A nanobody against the B12-binding domain of human methionine synthase

The surface this nanobody covers is a largely hydrophobic helix face with a beta strand beside it. It belongs to the B12-binding domain of human methionine synthase. Every structure and binding outcome discussed here comes from computational prediction rather than measurement.

The target: QGTIVLATVKGDVHDIGKNIVGVVLGCNNFRVIDLGVMTPCDKILKAALDHKADIIGLSGLITPSLDEMIFVAKEMERLAIRIPLLIGGATTSKTHTAVKIAPRYSAPVIHVLDASKSVVVCSQLLDENLKDEYFE

The starting nanobody: EVQLVESGGGLVQPGGSLRLSCAASGFTDDSGAMSWVRQAPGKGLEWVATILGSGDETDYVDSVKGRFTISRDNAKKSLYLQMNSLRAEDTAVYYCARKDLNKGGKIYRGQGTLVTVSS

Structure prediction before any mutation:
């Protein structure tokens, strides 16, 4: 299937939701690389490049985590990294993702509230990436 | 070599109870998160419950909250699912899944145990 790098962002230790997504994806034949909690941006991006990740998933539950997700997206844009972002966590929202994160990053940014939806979202992202590569 | 072996499935009437067990072996860490997922006939996989390595943090899919309890025994390297007040819609193959912290968080899944809830 594809390779997904998951992390709970710098400053956050809330891990249950990320583990649920990881289980659902791993059981559906995605290769999951889970970096754990309190993961700084440079570690996330290094792992994504080293493992040739197709998707990066970020999670966090506290308000500073939302700012860190924005920082990660901005760093990816600055470094010309175009890996789709999956955003999760109880304090994130579709509106926050659309207003705060997506404008700062030119590749897809998708909010996922329900772990069971993560398989469908990731499959669609991989299919869209394949289509873009094919027509390029 | 890692292994996950589920047991405890069977045929039970609605309203009944079952306790599922999963024996984990071959993992070099002792704190990877463990989960139950299930697959009903003709359906995709559904996440049921997750417990973190400490055992203190759990979460469940809404349809089983209040009826199912996930627990783990790290000394025995075992995961459990106590299923009470079973309903026909709980019929599925139940799989144990575990994250391996020493393999970059790779998820391993067992072969499953069948639970049939039927009159």
């Amino acid at each position: 299937q594809g390779t997904i790098v998951l992390a709970t962002v710098k400053g956050d230790v809330h891990d249950i939701g990320k583990n649920i997504v990881g289980v659902v994806l791993g059981c559906n034949n995605f290769r999951v690389i889970d970096l754990g909690v309190m993961t700084p941006c440079d570690k996330i991006l290094k792992a994504a490049l080293d493992h040739k990740a197709d998707i990066i998933g970020l999670s966090g539950l506290i308000t500073p985590s939302l700012d860190e997700m924005i920082f990660v997206a901005k760093e990816m844009e600055r470094l010309a990294i175009r890996i789709p972002l999956l955003i999760g966590g109880a304090t994130t929202s579709k509106t926050h993702t659309a207003v705060k994160i997506a404008p700062r990053y030119s590749a897809p940014v998708i909010h996922v509230l329900d772990a069971s939806k993560s398989v469908v979202v990731c499959s669609q992202l991989l299919d869209e990436n394949l289509k873009d590569e094919y027509f390029e | 070599e890692v292994q996950l072996v589920e047991s405890g499935g069977g045929l039970v009437q609605p309203g009944g109870s079952l306790r599922l067990s999963c024996a984990a072996s071959g993992f070099t860490d002792d704190s990877g998160a463990m989960s139950w997922v299930r697959q009903a006939p003709g359906k995709g996989l559904e996440w049921v419950a997750t417990i973190l390595g400490s055992g203190d943090e759990t979460d469940y899919v809404d349809s089983v909250k209040g009826r199912f309890t996930i627990s783990r025994d790290n000394a025995k390297k075992s995961l459990y699912l106590q299923m009470n007040s079973l309903r026909a819609e709980d019929t599925a193959v139940y799989y144990c899944a575990r994250k391996d912290l020493n393999k970059g968080g790779k998820i391993y899944r067992g072969q499953g145990t069948l639970v049939t809830v039927s009159s």

Numbering runs sequentially along each chain, without an antibody scheme. At the start, the binder's A33, S35 and framework residues V37, L45 and W47 cover the target helix from N19 to C27. CDR2 meets target I16, N19 and I20. In CDR3, I107 rests on the helix, while K99 and G104 reach target D34 on the strand. Every mutation is in the binder, and each mutant is compared with its parent, the best design so far.

Is the combination D30→S, L52→D, T58→S and G104→Y harmful or helpful? Neither, by prediction, so the parent stays. Y104 keeps the backbone hydrogen bond to target D34 and adds contact with target I33, while D52 gives up leucine's packing against target I16 and N19. Positions 30 and 58 hardly engage. Gain and loss may cancel, or both may be small.

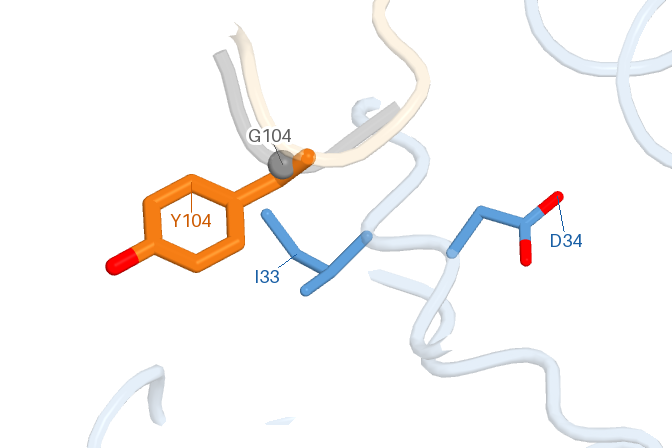
G104→Y beside target I33 and D34, with the old side chain gray, the new one orange and target residues blue. Only one of the repeated predictions is pictured each time, with dashes for its possible hydrogen bonds; the text goes by what most predictions agree on, which may be fewer bonds.

Can you predict the effect of S35→L on complex formation? It is predicted to be strongly disfavoured. The small serine sits against target V23, and with leucine the nanobody has no reliable placement. Probably there is too little room against the helix for a larger side chain. We keep serine.

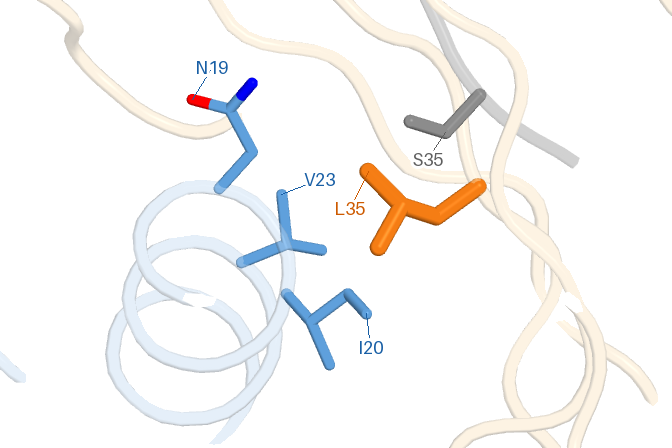
S35→L with target N19, I20 and V23.

What happens to binding if we go with L52→G, D56→S, G104→N and K106→R? Nothing really; predicted binding is roughly unchanged, and the parent stays. Like tyrosine, N104 retains the backbone bond to target D34 and reaches I33. G52 only grazes target I16, suggesting that the leucine is dispensable. Neither S56 nor R106 holds a lasting contact.

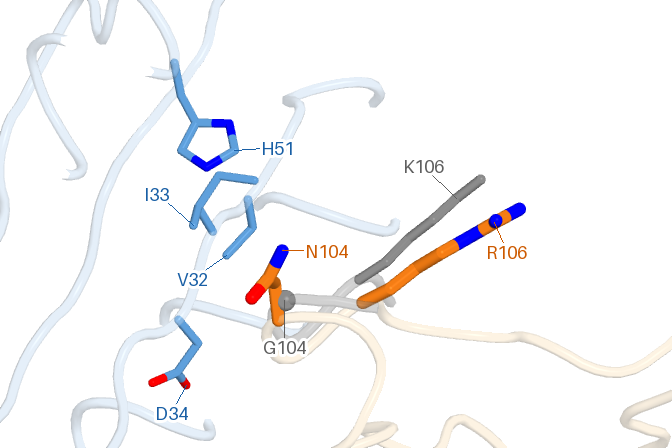
G104→N and K106→R with target V32, I33, D34 and H51.

Your verdict on T50→A, D59→V, A97→V and I107→H? Severely detrimental in the prediction, and discarded. In the parent, all four positions face the target helix: T50 and D59 meet I20, A97 lies near V23, and I107 covers G22, V23 and G26. The mutant cannot be placed with confidence. A polar histidine may suit this patch poorly, but we cannot single it out.

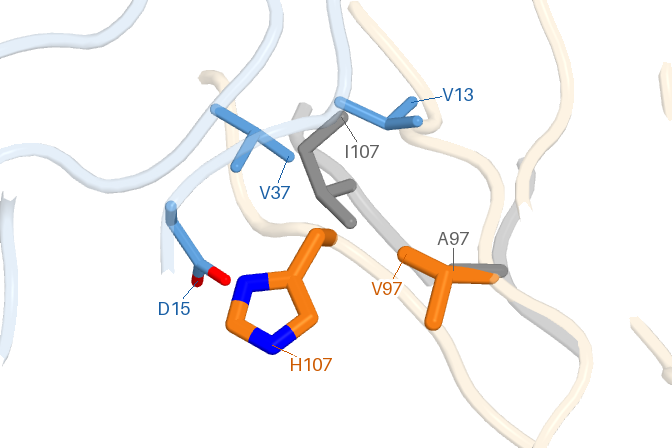
I107→H and A97→V, with the old binder laid onto the new pose and target V13, D15 and V37 drawn.

Are K99→L, L101→G, G104→D and I107→L together harmful or helpful? Helpful, the prediction says, and this mutant becomes the parent. The old K99 forms a salt bridge with target D34 and a hydrogen bond with N19, but sits near the like charge of target K18. L99 instead nestles against target G22 and V32, while L107 covers target V23, G26 and C27.

Along the strand, the backbone bond to target D34 passes from binder position 104 to G101. Binder G105 now pairs its backbone with target V32, and D104 makes a backbone hydrogen bond with target R31. This fuller pairing plausibly outweighs the lost salt bridge, though the credit belongs to the set.

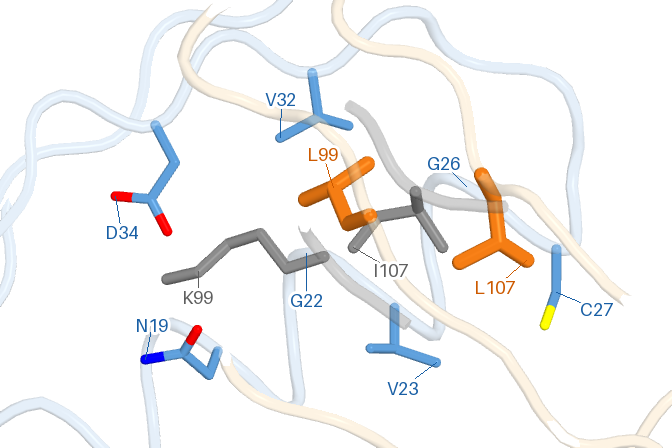
I107→L and K99→L with target N19, G22, V23, G26, C27, V32 and D34.

How would you expect D29→F, L52→N, T58→S and K106→D to affect complex formation? They are predicted to leave it about the same, so none is kept. N52 loosens the contact with target D15, I16 and N19, and binder G101 loses its bond to target D34. Binder T50 and L99 gain contacts with target N19 and V23 respectively, perhaps compensating. Positions 29 and 106 stay off the interface.

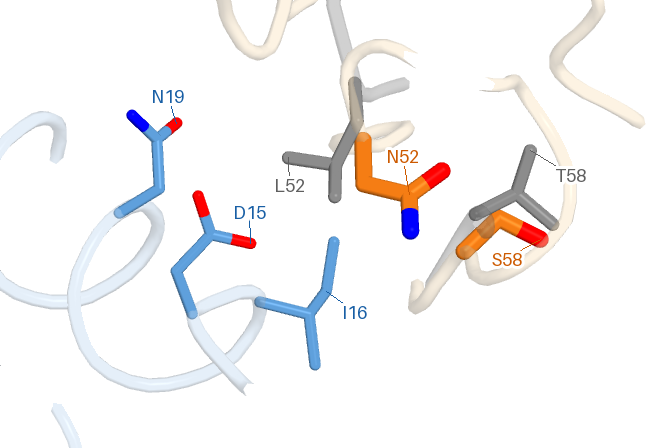
L52→N and T58→S with target D15, I16 and N19.

What happens if we go back with L107→I? Modelled binding hardly moves, and leucine stays. Both isomers cover target V23, G26 and C27, so either aliphatic shape seems to serve. The earlier CDR3 gain therefore probably owes little to position 107.

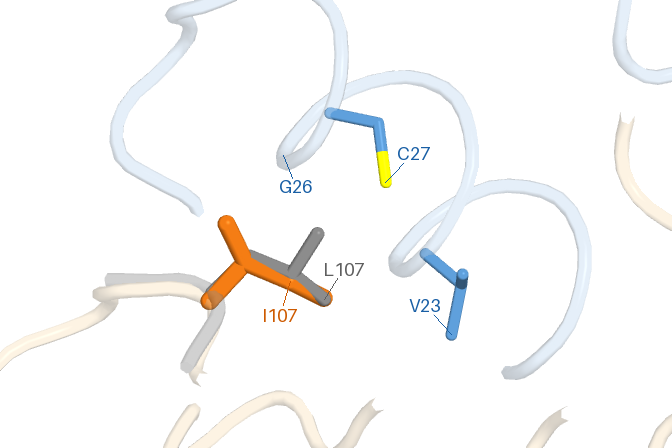
L107→I with target V23, G26 and C27.

What is the verdict on L52→E, N102→Y, K103→F and G105→L? Strongly detrimental, as computed, so the parent stands. Its G105 pairs with the backbone of target V32, N102 and K103 skim the strand, and L52 lies against target D15. No dependable arrangement emerges for the mutant. Bulky residues might disrupt the CDR3 loop, or E52 might repel target D15; these possibilities remain unseparated.

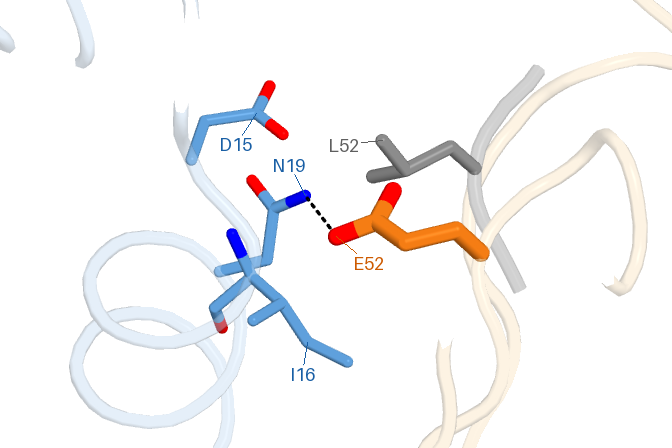
L52→E with target D15, I16 and N19.

Do D29→F, G32→Y, T58→S and K103→E harm or help? They are predicted to help slightly, giving us a new parent. Where K103 brushes target I33, E103 also approaches target R31 and H51, which may suit a negative charge. Binder L99 adds contact with target V23 and D34, while L107 loses target G26 and C27. F29 and Y32 make no stable contact, and S58 remains marginal. The contacts do not clearly explain this small gain.

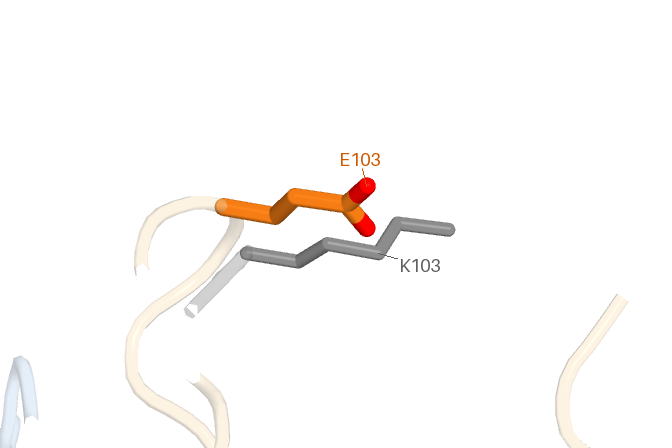
K103→E, with no target residue close enough to be drawn.

What do you predict for complex formation with L52→N alone? It is computed to be essentially unaffected, and leucine remains. Packing against target I16 fades to a light touch on D15 and I16, while binder E103 engages target R31 and H51. A hydrophobic side chain at position 52 appears optional.

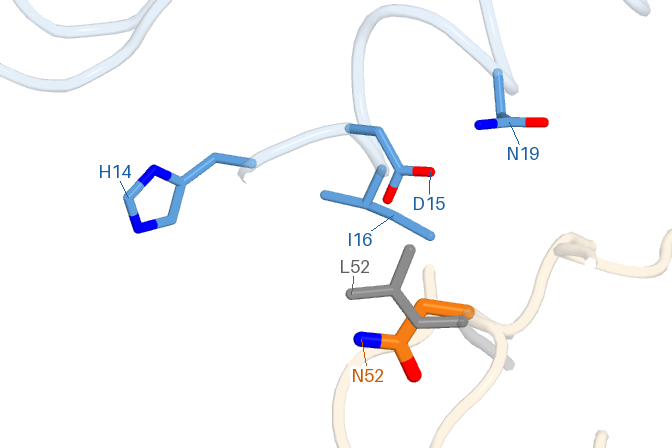
L52→N with target H14, D15, I16 and N19.

What happens to binding with L52→S, S58→W, L99→N and L107→R? It is predicted to get much weaker, and we keep the parent. There, L99 spans target G22, V23, V32 and D34, and L107 touches target V23. The mutant finds no convincing fit. Burying polar or charged groups in place of those leucines is a likely cost, though the mutations at 52 and 58, near target I16, could contribute.

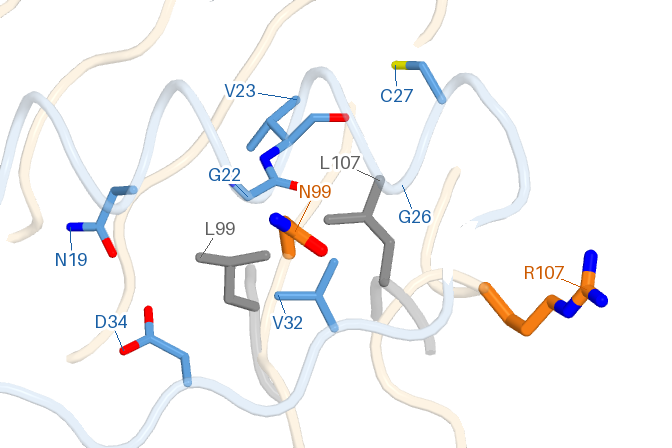
L99→N and L107→R with target N19, G22, V23, G26, C27, V32 and D34.

Verdict on D100→S? Beneficial, by prediction, and carried forward. D100 shares a backbone hydrogen bond with target D34, whereas S100 merely brushes target V32; meanwhile, binder N102 settles against target I33. This mutation acts alone, so it earns the credit. Removing a negative charge near the acidic D34 may let the loop sit more comfortably.

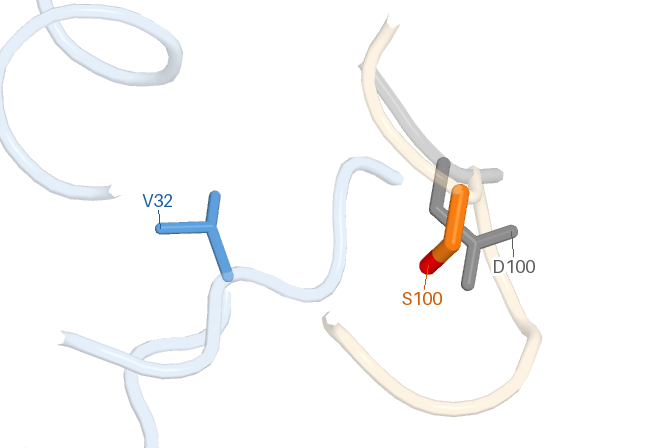
D100→S with target V32.

Is the set S35→F, L52→K, L99→I and D104→Y harmful or helpful? Very harmful, according to the prediction, and it is dropped. In the parent, S35 and L99 meet target V23, L52 meets target D15 and I16, and D104 bonds to target R31. The mutant's position is too uncertain to read. Crowding by F35 would agree with the S35→L result, but the other mutations may share the blame.

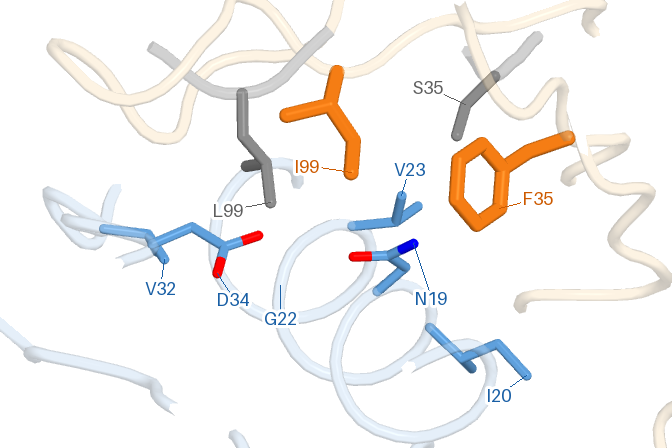
L99→I and S35→F with target N19, I20, G22, V23, V32 and D34.

Can you predict how S31→D, E103→R, D104→Y and L107→I affect complex formation? It is predicted to be heavily disfavoured, so the parent stays. Y104 trades the bond to target R31 for packing against target I33 and H51. I107 loses the helix, L99 loses target V32, and neither D31 nor R103 holds a contact. Since L107→I is tolerated alone in an earlier parent, suspicion falls on positions 103 and 104, where added bulk and positive charge near target R31 may displace the loop.

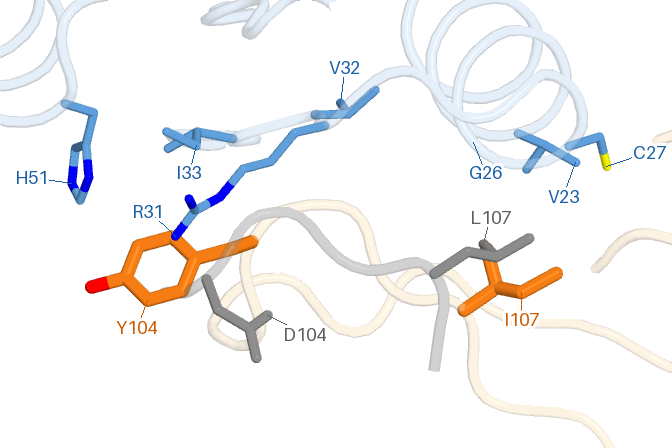
D104→Y and L107→I with target V23, G26, C27, R31, V32, I33 and H51.

The best design overall is thus the D100→S mutant, which also carries D29→F, G32→Y, T58→S, K99→L, L101→G, K103→E, G104→D and I107→L. It is predicted to bind far better than the starting nanobody, with a confidently modelled interface.

Its sequence: EVQLVESGGGLVQPGGSLRLSCAASGFTFDSYAMSWVRQAPGKGLEWVATILGSGDESDYVDSVKGRFTISRDNAKKSLYLQMNSLRAEDTAVYYCARLSGNEDGKLYRGQGTLVTVSS

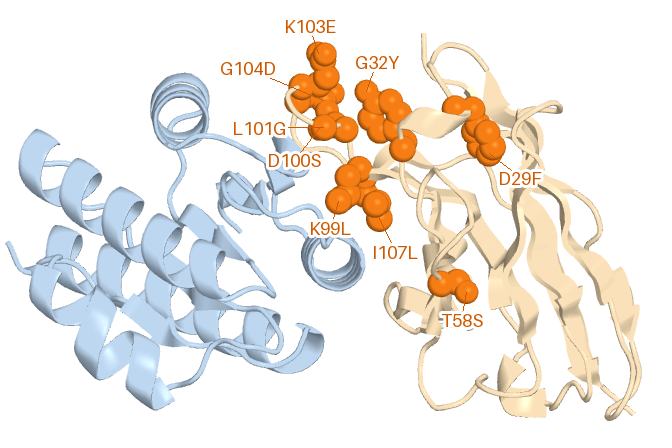
The final complex, with the target pale blue, the binder pale orange and side chains that differ from the start as orange spheres.

So what does this target want? Over its helix, the predictions favour a small residue at binder position 35, leucine at 99 and leucine or isoleucine at 107. Binder V37, L45 and W47 supply further hydrophobic cover, although no mutant tests them, and position 52 can tolerate glycine, aspartate or asparagine.

Along the target strand, the predictions favour a CDR3 that hydrogen-bonds through G101, D104 and G105, with serine rather than aspartate at 100. In that arrangement, binder N102 rests on target I33 and L35 and hydrogen-bonds to H51. The clearest thing to avoid is bulk at position 35. On the weaker evidence of combined mutations, the predictions also discourage polar or charged residues at 99 and 107, and loading positions 102 to 105 with several large side chains.